Sequence determinants of predicted binding to a betaproteobacterial phage tail assembly protein

The target is a phage tail assembly protein from Betaproteobacteria, possibly one domain of it, and the binder is an antibody Fv whose heavy and light chains are each numbered sequentially.

Target sequence: MTKITLKKPIKTPSGEVKAITLTREPTRRDLKAAQQITSNEEDQVWHMICSLSAEKLTIEDTEELTLADMRQVMDTFRKVSGLGD

Starting Fv, heavy then light chain: VH: QVQLVQSGGEVKKPGASVKVSCKASGYDFDDEEISWVRQAPGQGLEWMGWIDPEKGETNYEQKFQGRVTMTTDTSTGTAYMELRSLTSDDTAVYYCARMVTSFLEAILFGGEYVWGQGTTVTVSS VL: DIQLTQSPDSLAVSLGERATINCKSSQSLLSYKSGFSPLAWYQQKPGQPPKLLIYWDFLRFSGVPDRFSGSGSGTDFTLTISSLQAEDVAVYYCQQSYDGTYTFGGGTKVDIK

Co-folded model of the target and the binder:
């Protein structure tokens, strides 16, 4: 479980989100589920991030991230995925 | 560890052909495209094309279309680039490289993005 | 064909100061609604192959020091070295992979003033 504190909280229909918590490692099942939703690879990643989030983020919620916070979220997702140095 | 090891330098006469090899190790050769990039003395990097080892599919830069052939030997994990009808303008260092191509790969698979050591091809009389 | 134009052609920067390198694309490279693109930055030192620094606009490759950062807007991209070190003397190239072809910028030479 890995927590990313946002520099700029985002506002969602269900309230303000100040952090994104990735609750587990992504699995092959997560990837396949994302691929069934969209063929766009970047959207596949966001679907996986959302499905791992304790905050139950939607794809639409992620559009409110600043680019700085987006970078932090993506870097953390890479590390949680166990992808290489 | 991932490595791309290229064949040694060559000296060619105008009108000849050259075939440069690039042996991959430390990853599944079929998984990713291999690009070829050249650099003339004192000049920038020039992409020549890529080959998909699994499908044998190629994509050549327009400038090289008709003069270049890229192939692979999956049993040895080796990529080849043949450039025909050489002129002095083809004098360059030729690199094979595994370059970033997709967002999903960059995020999920990380970074086995390496370049070969380069092969100097000199075209002179 | 996508063309990448780098500026400046060369710059000299004092040790510990910021170096800024620009890359402009002839067309938008946006592949995602959040504003990043399949654009990479490479460092090349004399006699060596290029070394990947940044990919997909802003992602720092493994082992690359934090002083290197990338940003972009789909057509205008910047590589920033926040505090130039002696080992950063090199030529820097941007490279796109948007449309199944790859093209490089013309390069930017960075020297110590």
């Amino acid at each position: 479980m890995t927590k990313i504190t946002l520099k700029k909280p985002i506002k969602t229909p269900s309230g303000e989100v100040k952090a994104i918590t990735l609750t587990r490692e992504p699995t092959r099942r997560d990837l396949k589920a994302a691929q069934q939703i969209t063929s766009n690879e970047e959207d596949q990643v966001w679907h996986m991030i959302c499905s791992l989030s304790a905050e139950k983020l939607t794809i639409e919620d992620t559009e409110e991230l600043t680019l700085a916070d987006m970078r932090q979220v993506m870097d953390t997702f890479r590390k949680v995925s166990g992808l290489g140095d | 560890q991932v490595q791309l090891v290229q064949s040694g330098g060559e000296v060619k006469k105008p009108g000849a052909s050259v075939k440069v090899s690039c042996k991959a190790s430390g990853y599944d050769f079929d998984d990713e495209e291999i690009s070829w990039v050249r650099q003339a003395p004192g000049q920038g990097l020039e992409w020549m094309g890529w080959i998909d080892p699994e499908k044998g599919e190629t994509n050549y830069e327009q400038k090289f279309q008709g003069r270049v052939t890229m192939t692979t030997d999956t049993s040895t994990g080796t990529a080849y680039m043949e450039l025909r009808s050489l002129t002095s303008d083809d004098t360059a260092v030729y690199y094979c490289a595994r370059m970033v191509t997709s967002f999903l790969e960059a995020i999920l698979f990380g970074g086995e993005y390496v370049w070969g050591q380069g092969t100097t091809v000199t075209v002179s009389s | 064909d996508i063309q990448l134009t780098q500026s400046p052609d060369s710059l000299a920067v004092s040790l510990g100061e910021r170096a800024t390198i620009n890359c402009k694309s002839s067309q938008s490279l946006l592949s995602y609604k959040s504003g990043f693109s399949p654009l990479a930055w490479y460092q090349q030192k004399p006699g060596q192959p290029p070394k990947l620094l940044i990919y997909w606009d802003f992602l720092r490759f493994s082992g690359v020091p934090d002083r290197f950062s990338g940003s972009g807007s789909g057509t205008d991209f910047t590589l920033t070295i926040s505090s130039l070190q002696a080992e950063d003397v090199a030529v820097y190239y941007c490279q796109q992979s948007y449309d199944g072809t790859y093209t490089f910028g013309g390069g930017t030479k960075v020297d110590i003033k």

All structures and binding outcomes described here come from computational prediction, not from measurement.

1. The first mutant carries heavy I107F + heavy L108F + light K33R + light F58D. In the starting design, heavy I107 (CDR-H3) packs on target V45, M74, F77 and R78, and heavy L108 on L31, M48 and F77. Light K33 (CDR-L1) makes little contact, near E63, while light F58 (CDR-L2) packs on R71 and M74. Annotation: probably a better binder, and all four mutations enter the incumbent. F107 keeps its predecessor's packing, and F108 now reaches V45, S81 and L83. R33 forms a salt bridge with D43, and D58 forms one with R71. Larger aromatic surfaces and new charge pairs may both contribute, but their shares are not separated.

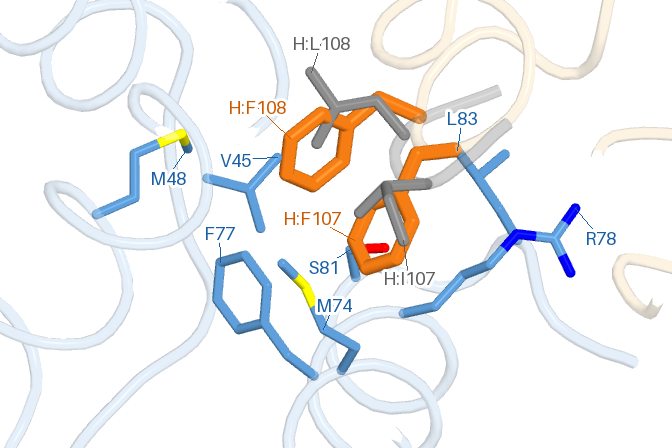
Close-up of heavy I107F and L108F with target V45, M48, M74, F77, R78, S81 and L83; the old side chains are gray, the new ones orange and the target residues blue. Each close-up shows one of several predicted models, with close polar atoms joined by dashes; the text goes by what most predictions agree on, which may be fewer bonds.

2. The next mutant is light D99S, in CDR-L3. In the incumbent, D99 has no steady contact with the target. One would expect this variant, compared with the incumbent, to bind the target about as tightly; the mutation is not carried forward. S99 also makes no steady contact. A backbone hydrogen bond from light R60 to target R78 disappears, apparently at little cost. The result fits a position outside the interface.

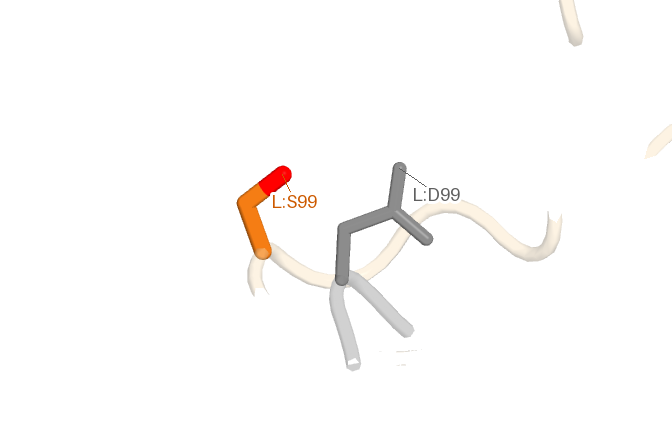
Close-up of light D99S, with no target residue close enough to be drawn.

3. Light F36Y + light L59I changes one residue in CDR-L1 and one in CDR-L2. F36 packs on target R71 and M74, and L59 packs on R78. Mutant F36Y + L59I; predicted target binding enhanced. Both mutations join the incumbent. Y36 still packs on R71 and now hydrogen-bonds to D75 and R78, while I59 keeps the contact with R78. Three backbone hydrogen bonds elsewhere are lost. The added polar group on an aromatic ring plausibly helps beside these charged residues, although L59I is not tested separately.

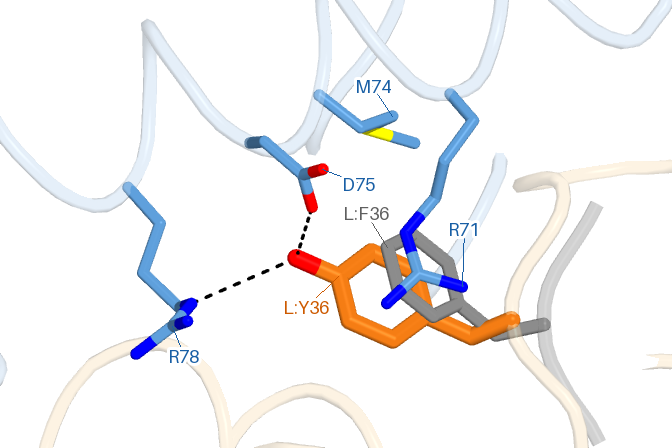
Close-up of light F36Y with target R71, M74, D75 and R78.

4. Heavy S102I + light S31R alters two serines that face the acidic stretch of the target. Heavy S102 (CDR-H3) hydrogen-bonds to E41, and light S31 (CDR-L1) to E42. Annotation: probably a much worse binder; the incumbent stands. R31 gains a salt bridge with E42, but I102 hardly meets E41, and R33 no longer packs on N40. Replacing a polar side chain with a hydrophobic one beside an acidic residue is a plausible cost, though the pair is not resolved into single effects.

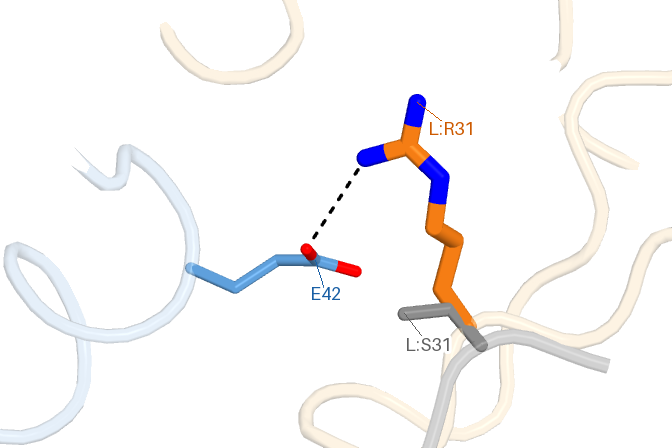
Close-up of light S31R with target E42.

5. This mutant combines heavy L104I + heavy F108R + light Y32L + light D57E. Heavy L104 packs on target L31 and E41 and makes a backbone hydrogen bond to E41. Heavy F108 packs on V45, M48, F77, S81 and L83. Light Y32 only grazes M70, and light D57 holds a salt bridge with R71. One would expect this variant to bind the target more weakly than the incumbent, which is retained. I104 loses the backbone hydrogen bond and R108 has no steady contact, whereas L32 packs on L67 and E57 keeps the salt bridge. A charged arginine probably suits the hydrophobic surface around V45, M48 and F77 poorly.

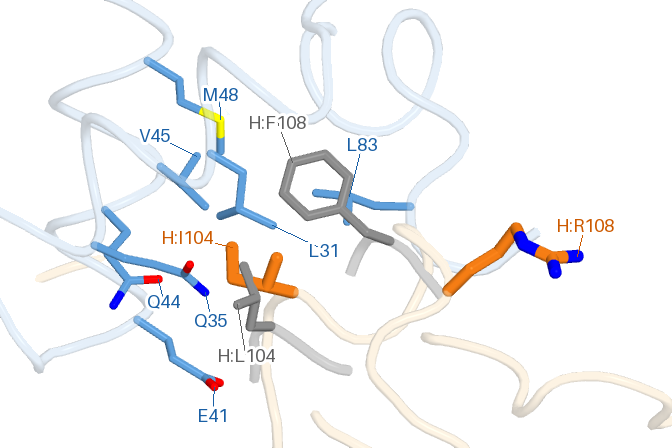
Close-up of heavy L104I and F108R with target L31, Q35, E41, Q44, V45, M48 and L83.

6. Light Y32S + light D99S revisits two positions with little direct contact: Y32 lies at the edge of M70, and D99 touches nothing steadily. Mutant Y32S + D99S; predicted target binding diminished. Neither mutation is kept. S32 remains near M70 and S99 remains free of the target, so the contacts do not explain the loss. Because D99S alone is nearly neutral in an earlier background, Y32S is the likelier source, perhaps through the loss of aromatic bulk.

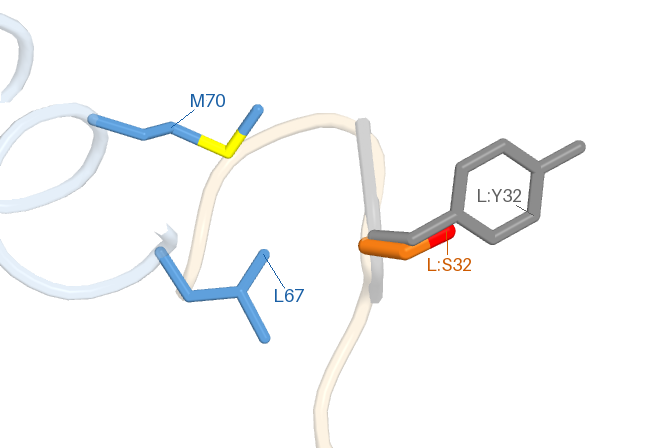
Close-up of light Y32S with target L67 and M70.

7. Heavy F109G + heavy E112N + light Y36F + light D58S spans both chains. F109 packs on target L31, and E112 has no steady contact. Y36 packs on R71 and hydrogen-bonds to D75 and R78. D58 forms salt bridges with R71 and R78 but sits near the like-charged D75. Annotation: probably a neutral change, so the incumbent is unchanged. G109 barely reaches L83, F36 packs on R71 and M74, and S58 replaces its salt bridges with a hydrogen bond to R71. Gains and losses may cancel here, so no single mutation can be called neutral.

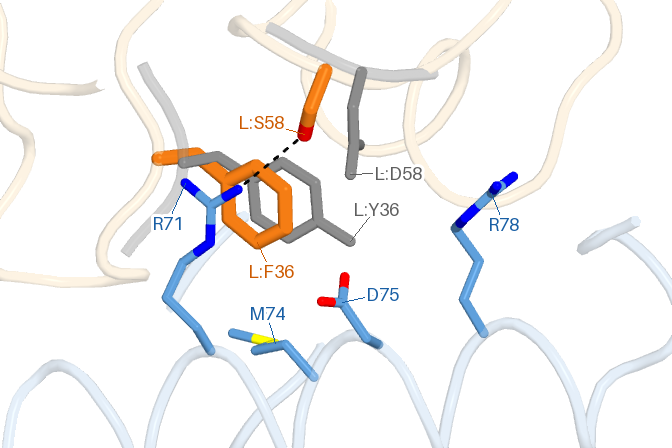
Close-up of light Y36F and D58S with target R71, M74, D75 and R78.

8. Light S34R + light Y36N places both mutations in CDR-L1. S34 hydrogen-bonds to and packs on target E42, while Y36 packs on R71 and hydrogen-bonds to D75 and R78. One would expect this variant to bind the target far more weakly than the incumbent, which is kept. The model finds no reliable arrangement of the complex, so no new contacts can be assigned. Loss of the aromatic ring at position 36 is a plausible contributor, but the effect of S34R cannot be separated from it.

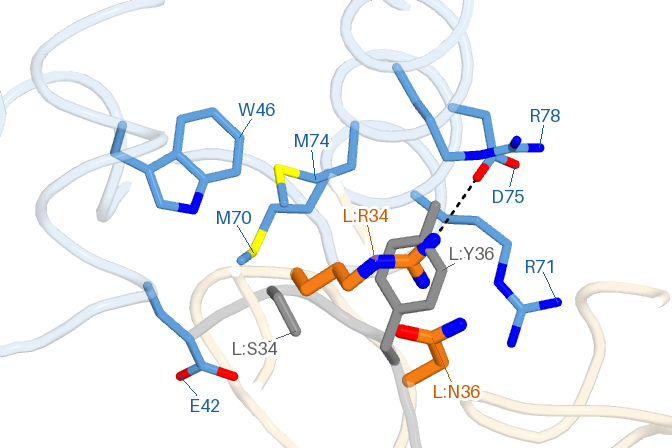
Close-up of light S34R and Y36N with target E42, W46, M70, R71, M74, D75 and R78.

9. Light G35Y + light Y36R again alters CDR-L1. G35 makes a backbone hydrogen bond to target R71, next to the Y36 contacts with R71, D75 and R78. Mutant G35Y + Y36R; predicted target binding strongly diminished. The incumbent remains. Y35 preserves the backbone hydrogen bond and packs on L67 and R71. R36 forms a salt bridge with D75 but also lies close to the like-charged R71, and light I59 loses its packing on R78. Charge repulsion at R71 probably offsets the new salt bridge, although G35Y may also contribute.

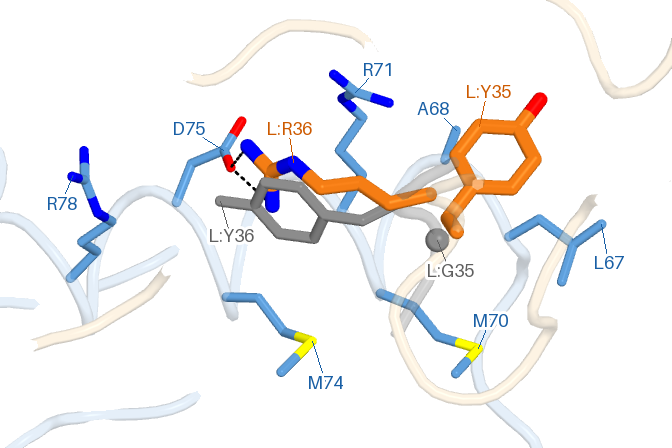
Close-up of light G35Y and Y36R with target L67, A68, M70, R71, M74, D75 and R78.

10. Heavy F108Y + light S34T + light D57G + light I59A changes four contacting residues. F108 packs on target V45, M48, F77, S81 and L83; S34 hydrogen-bonds to and packs on E42; D57 forms a salt bridge with R71; and I59 packs on R78. Annotation: probably a much worse binder, and nothing is carried forward. Y108 packs only on S81 and L83, T34 packs on E42 and M74 without the hydrogen bond, G57 has no steady contact, and A59 barely meets R78. Removing the negative charge opposite R71 is one likely cost among several.

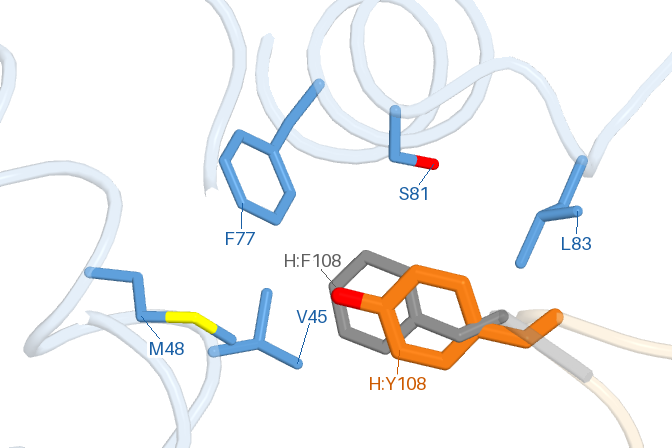
Close-up of heavy F108Y with target V45, M48, F77, S81 and L83.

11. Heavy F107G is a single mutation in CDR-H3. F107 packs on target V45, M74, F77 and R78. One would expect this variant to bind the target more weakly than the incumbent, which stands. G107 only skirts G82 and L83. Heavy F103 gains a backbone hydrogen bond to R78, but heavy L104 shifts its packing from L31 to V45. With no other mutation present, the loss points to a need for a substantial hydrophobic side chain at position 107.

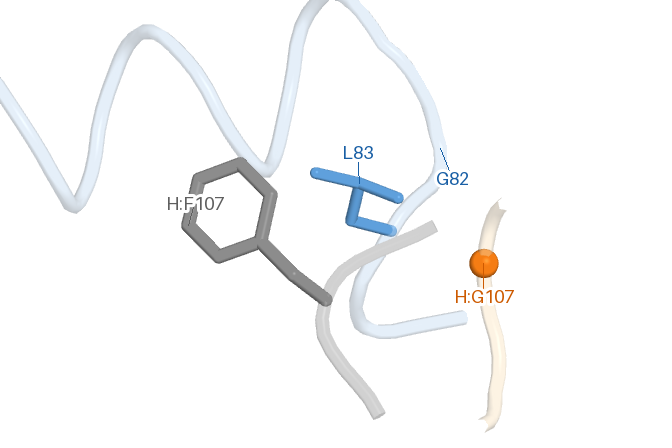
Close-up of heavy F107G, with the old binder laid onto the new pose and target G82 and L83 drawn.

12. Heavy F109G is tested alone. In the incumbent, F109 packs on target L31, close to the aromatic pair F107 and F108 in sequence. Mutant F109G; predicted target binding enhanced. The mutation is carried forward. G109 barely touches L83, and F108 no longer packs on V45, while light D58 moves out of its unfavorable proximity to D75. The contact changes do not clearly account for the gain, but the phenylalanine at 109 is evidently dispensable in the model.

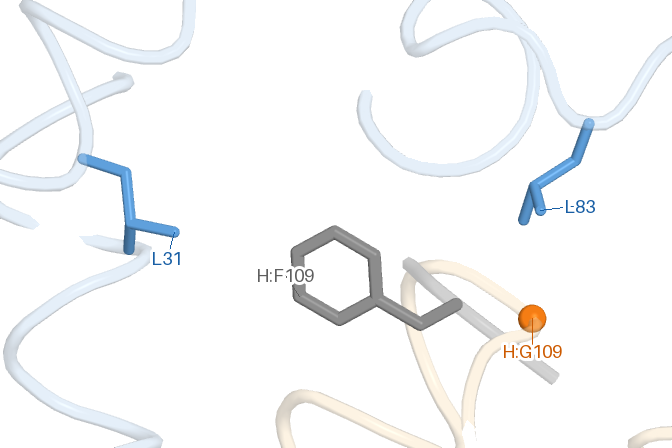
Close-up of heavy F109G with target L31 and L83.

13. Light Y36M + light I59R modifies the contacts around target R71 and R78. Y36 packs on R71 and hydrogen-bonds to D75 and R78; I59 packs on R78. Annotation: probably a much worse binder, leaving the incumbent in place. M36 makes only marginal contact with R71, M74 and D75. R59 forms a salt bridge with D75 but approaches the like-charged R78. That repulsion may add to the loss of the tyrosine contacts, though the two effects are not isolated.

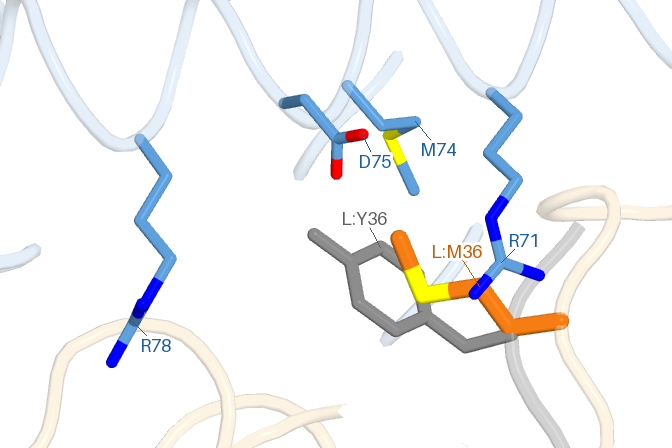
Close-up of light Y36M with target R71, M74, D75 and R78.

14. Heavy F103R + heavy F107L + light Y32K + light D57E combines two CDR-H3 and two light-chain mutations. F103 packs on target E41, E42 and V45 and makes a backbone hydrogen bond to E41. F107 packs on V45, M74, F77 and R78, Y32 lies near M70, and D57 forms a salt bridge with R71. One would expect this variant to bind the target far more weakly than the incumbent, which is retained. No dependable pose emerges, so the contacts cannot identify the cause. Loss of two aromatic side chains from CDR-H3 is a plausible factor.

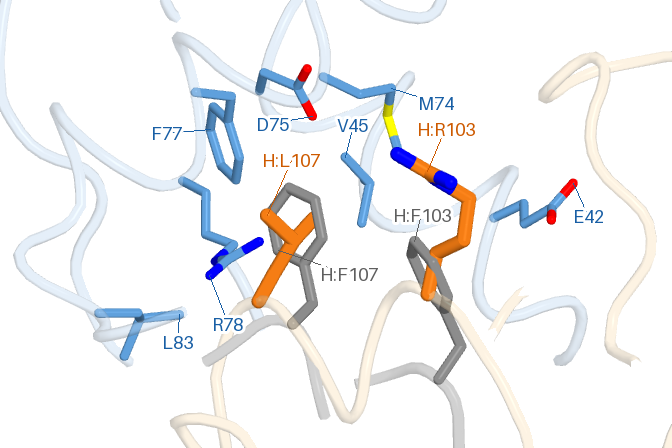
Close-up of heavy F103R and F107L with target E42, V45, M74, D75, F77, R78 and L83.

15. Light Y36L isolates position 36. Y36 packs on target R71 and hydrogen-bonds to D75 and R78. Mutant Y36L; predicted target binding diminished. The incumbent keeps its tyrosine. L36 barely touches R71, and both hydrogen bonds are gone. A hydrophobic side chain without an aromatic ring or a polar group therefore seems insufficient here.

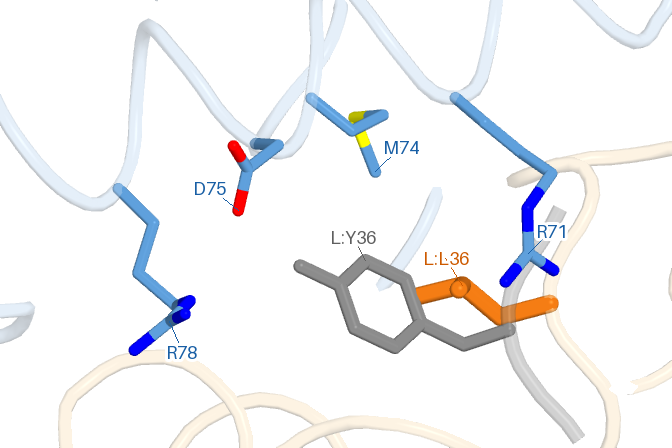
Close-up of light Y36L with target R71, M74, D75 and R78.

16. Heavy F107L + light Y36D + light D57N + light D58M affects both chains. F107 packs on target V45, M74, F77 and R78; Y36 packs on R71 and hydrogen-bonds to D75 and R78; D57 and D58 each form a salt bridge with R71. Annotation: probably a much worse binder, and the incumbent is unchanged. The model gives no trustworthy placement of the binder. Neutralizing both aspartates opposite R71 is a likely cost, but it cannot be separated from the changes at 107 and 36.

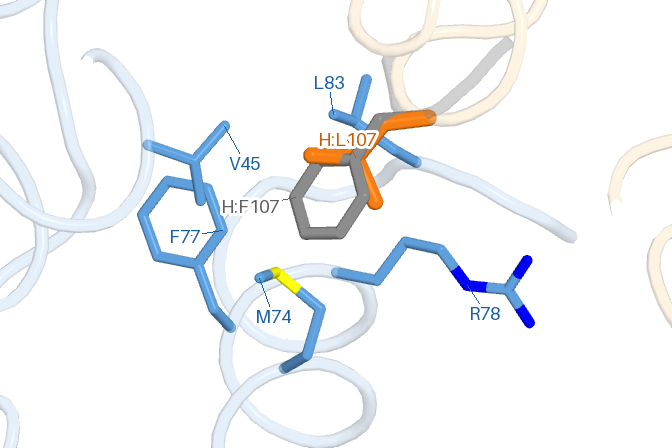
Close-up of heavy F107L with target V45, M74, F77, R78 and L83.

17. Heavy D52N + heavy Y113I affects CDR-H2 and CDR-H3. Neither D52 nor Y113 has a steady contact with the target. One would expect this variant to bind the target about as tightly as the incumbent, which is not replaced. N52 and I113 also remain without steady contacts. Heavy F103 loses its packing on V45, and D58 again lies near D75, but these shifts carry no clear predicted penalty.

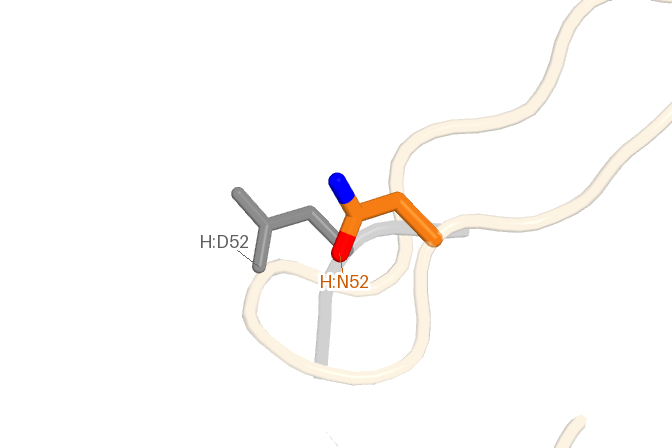
Close-up of heavy D52N, with no target residue close enough to be drawn.

The overall best design is therefore the mutant from paragraph 12. It combines heavy I107F, L108F and F109G with light K33R, F36Y, F58D and L59I, and is predicted to bind far better than the starting Fv.

Final Fv, heavy then light chain: VH: QVQLVQSGGEVKKPGASVKVSCKASGYDFDDEEISWVRQAPGQGLEWMGWIDPEKGETNYEQKFQGRVTMTTDTSTGTAYMELRSLTSDDTAVYYCARMVTSFLEAFFGGGEYVWGQGTTVTVSS VL: DIQLTQSPDSLAVSLGERATINCKSSQSLLSYRSGYSPLAWYQQKPGQPPKLLIYWDDIRFSGVPDRFSGSGSGTDFTLTISSLQAEDVAVYYCQQSYDGTYTFGGGTKVDIK

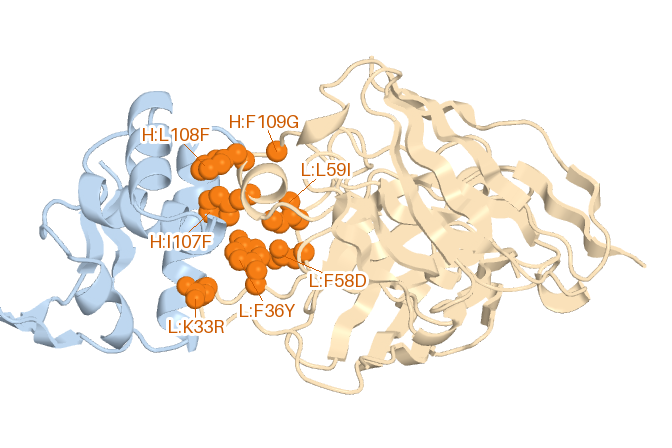
The whole final complex, with the target pale blue, the binder pale orange and the side chains that differ from the start shown as orange spheres.

Taken together, the predictions favor a binder that matches three neighboring surfaces of the target. Against the hydrophobic surface formed by V45, M48, M74 and F77, heavy 107 needs a large hydrophobic side chain: phenylalanine serves well, and glycine alone is costly. Phenylalanine is also favored at heavy 108, where arginine and tyrosine appear only in losing combinations. Heavy 109, by contrast, is better as glycine.

Near the acidic residues E41, E42 and D43, the predictions favor small polar side chains at heavy 102 and light 31 and 34, and a positive charge at light 33. Heavy F103 and L104 supply packing and backbone hydrogen bonds there. The mutations at these positions are tested only in combination, so their individual weights remain uncertain.

Around R71, D75 and R78, light 36 favors an aromatic residue. Tyrosine is the best supported, phenylalanine is tolerated within a neutral combination, and leucine alone is worse. Aspartates at light 57 and 58 suit R71, although serine at 58 also appears in that neutral combination. Light 59 favors a hydrophobic side chain large enough to pack on R78. Added arginines at 36 or 59 are best avoided, since both lie near like charge and occur only in much weaker predicted binders.

Direct contact is not the only guide. Light Y32 is best retained despite its slight contact, whereas light D99, and heavy D52 and Y113 as a pair, tolerate the substitutions tested.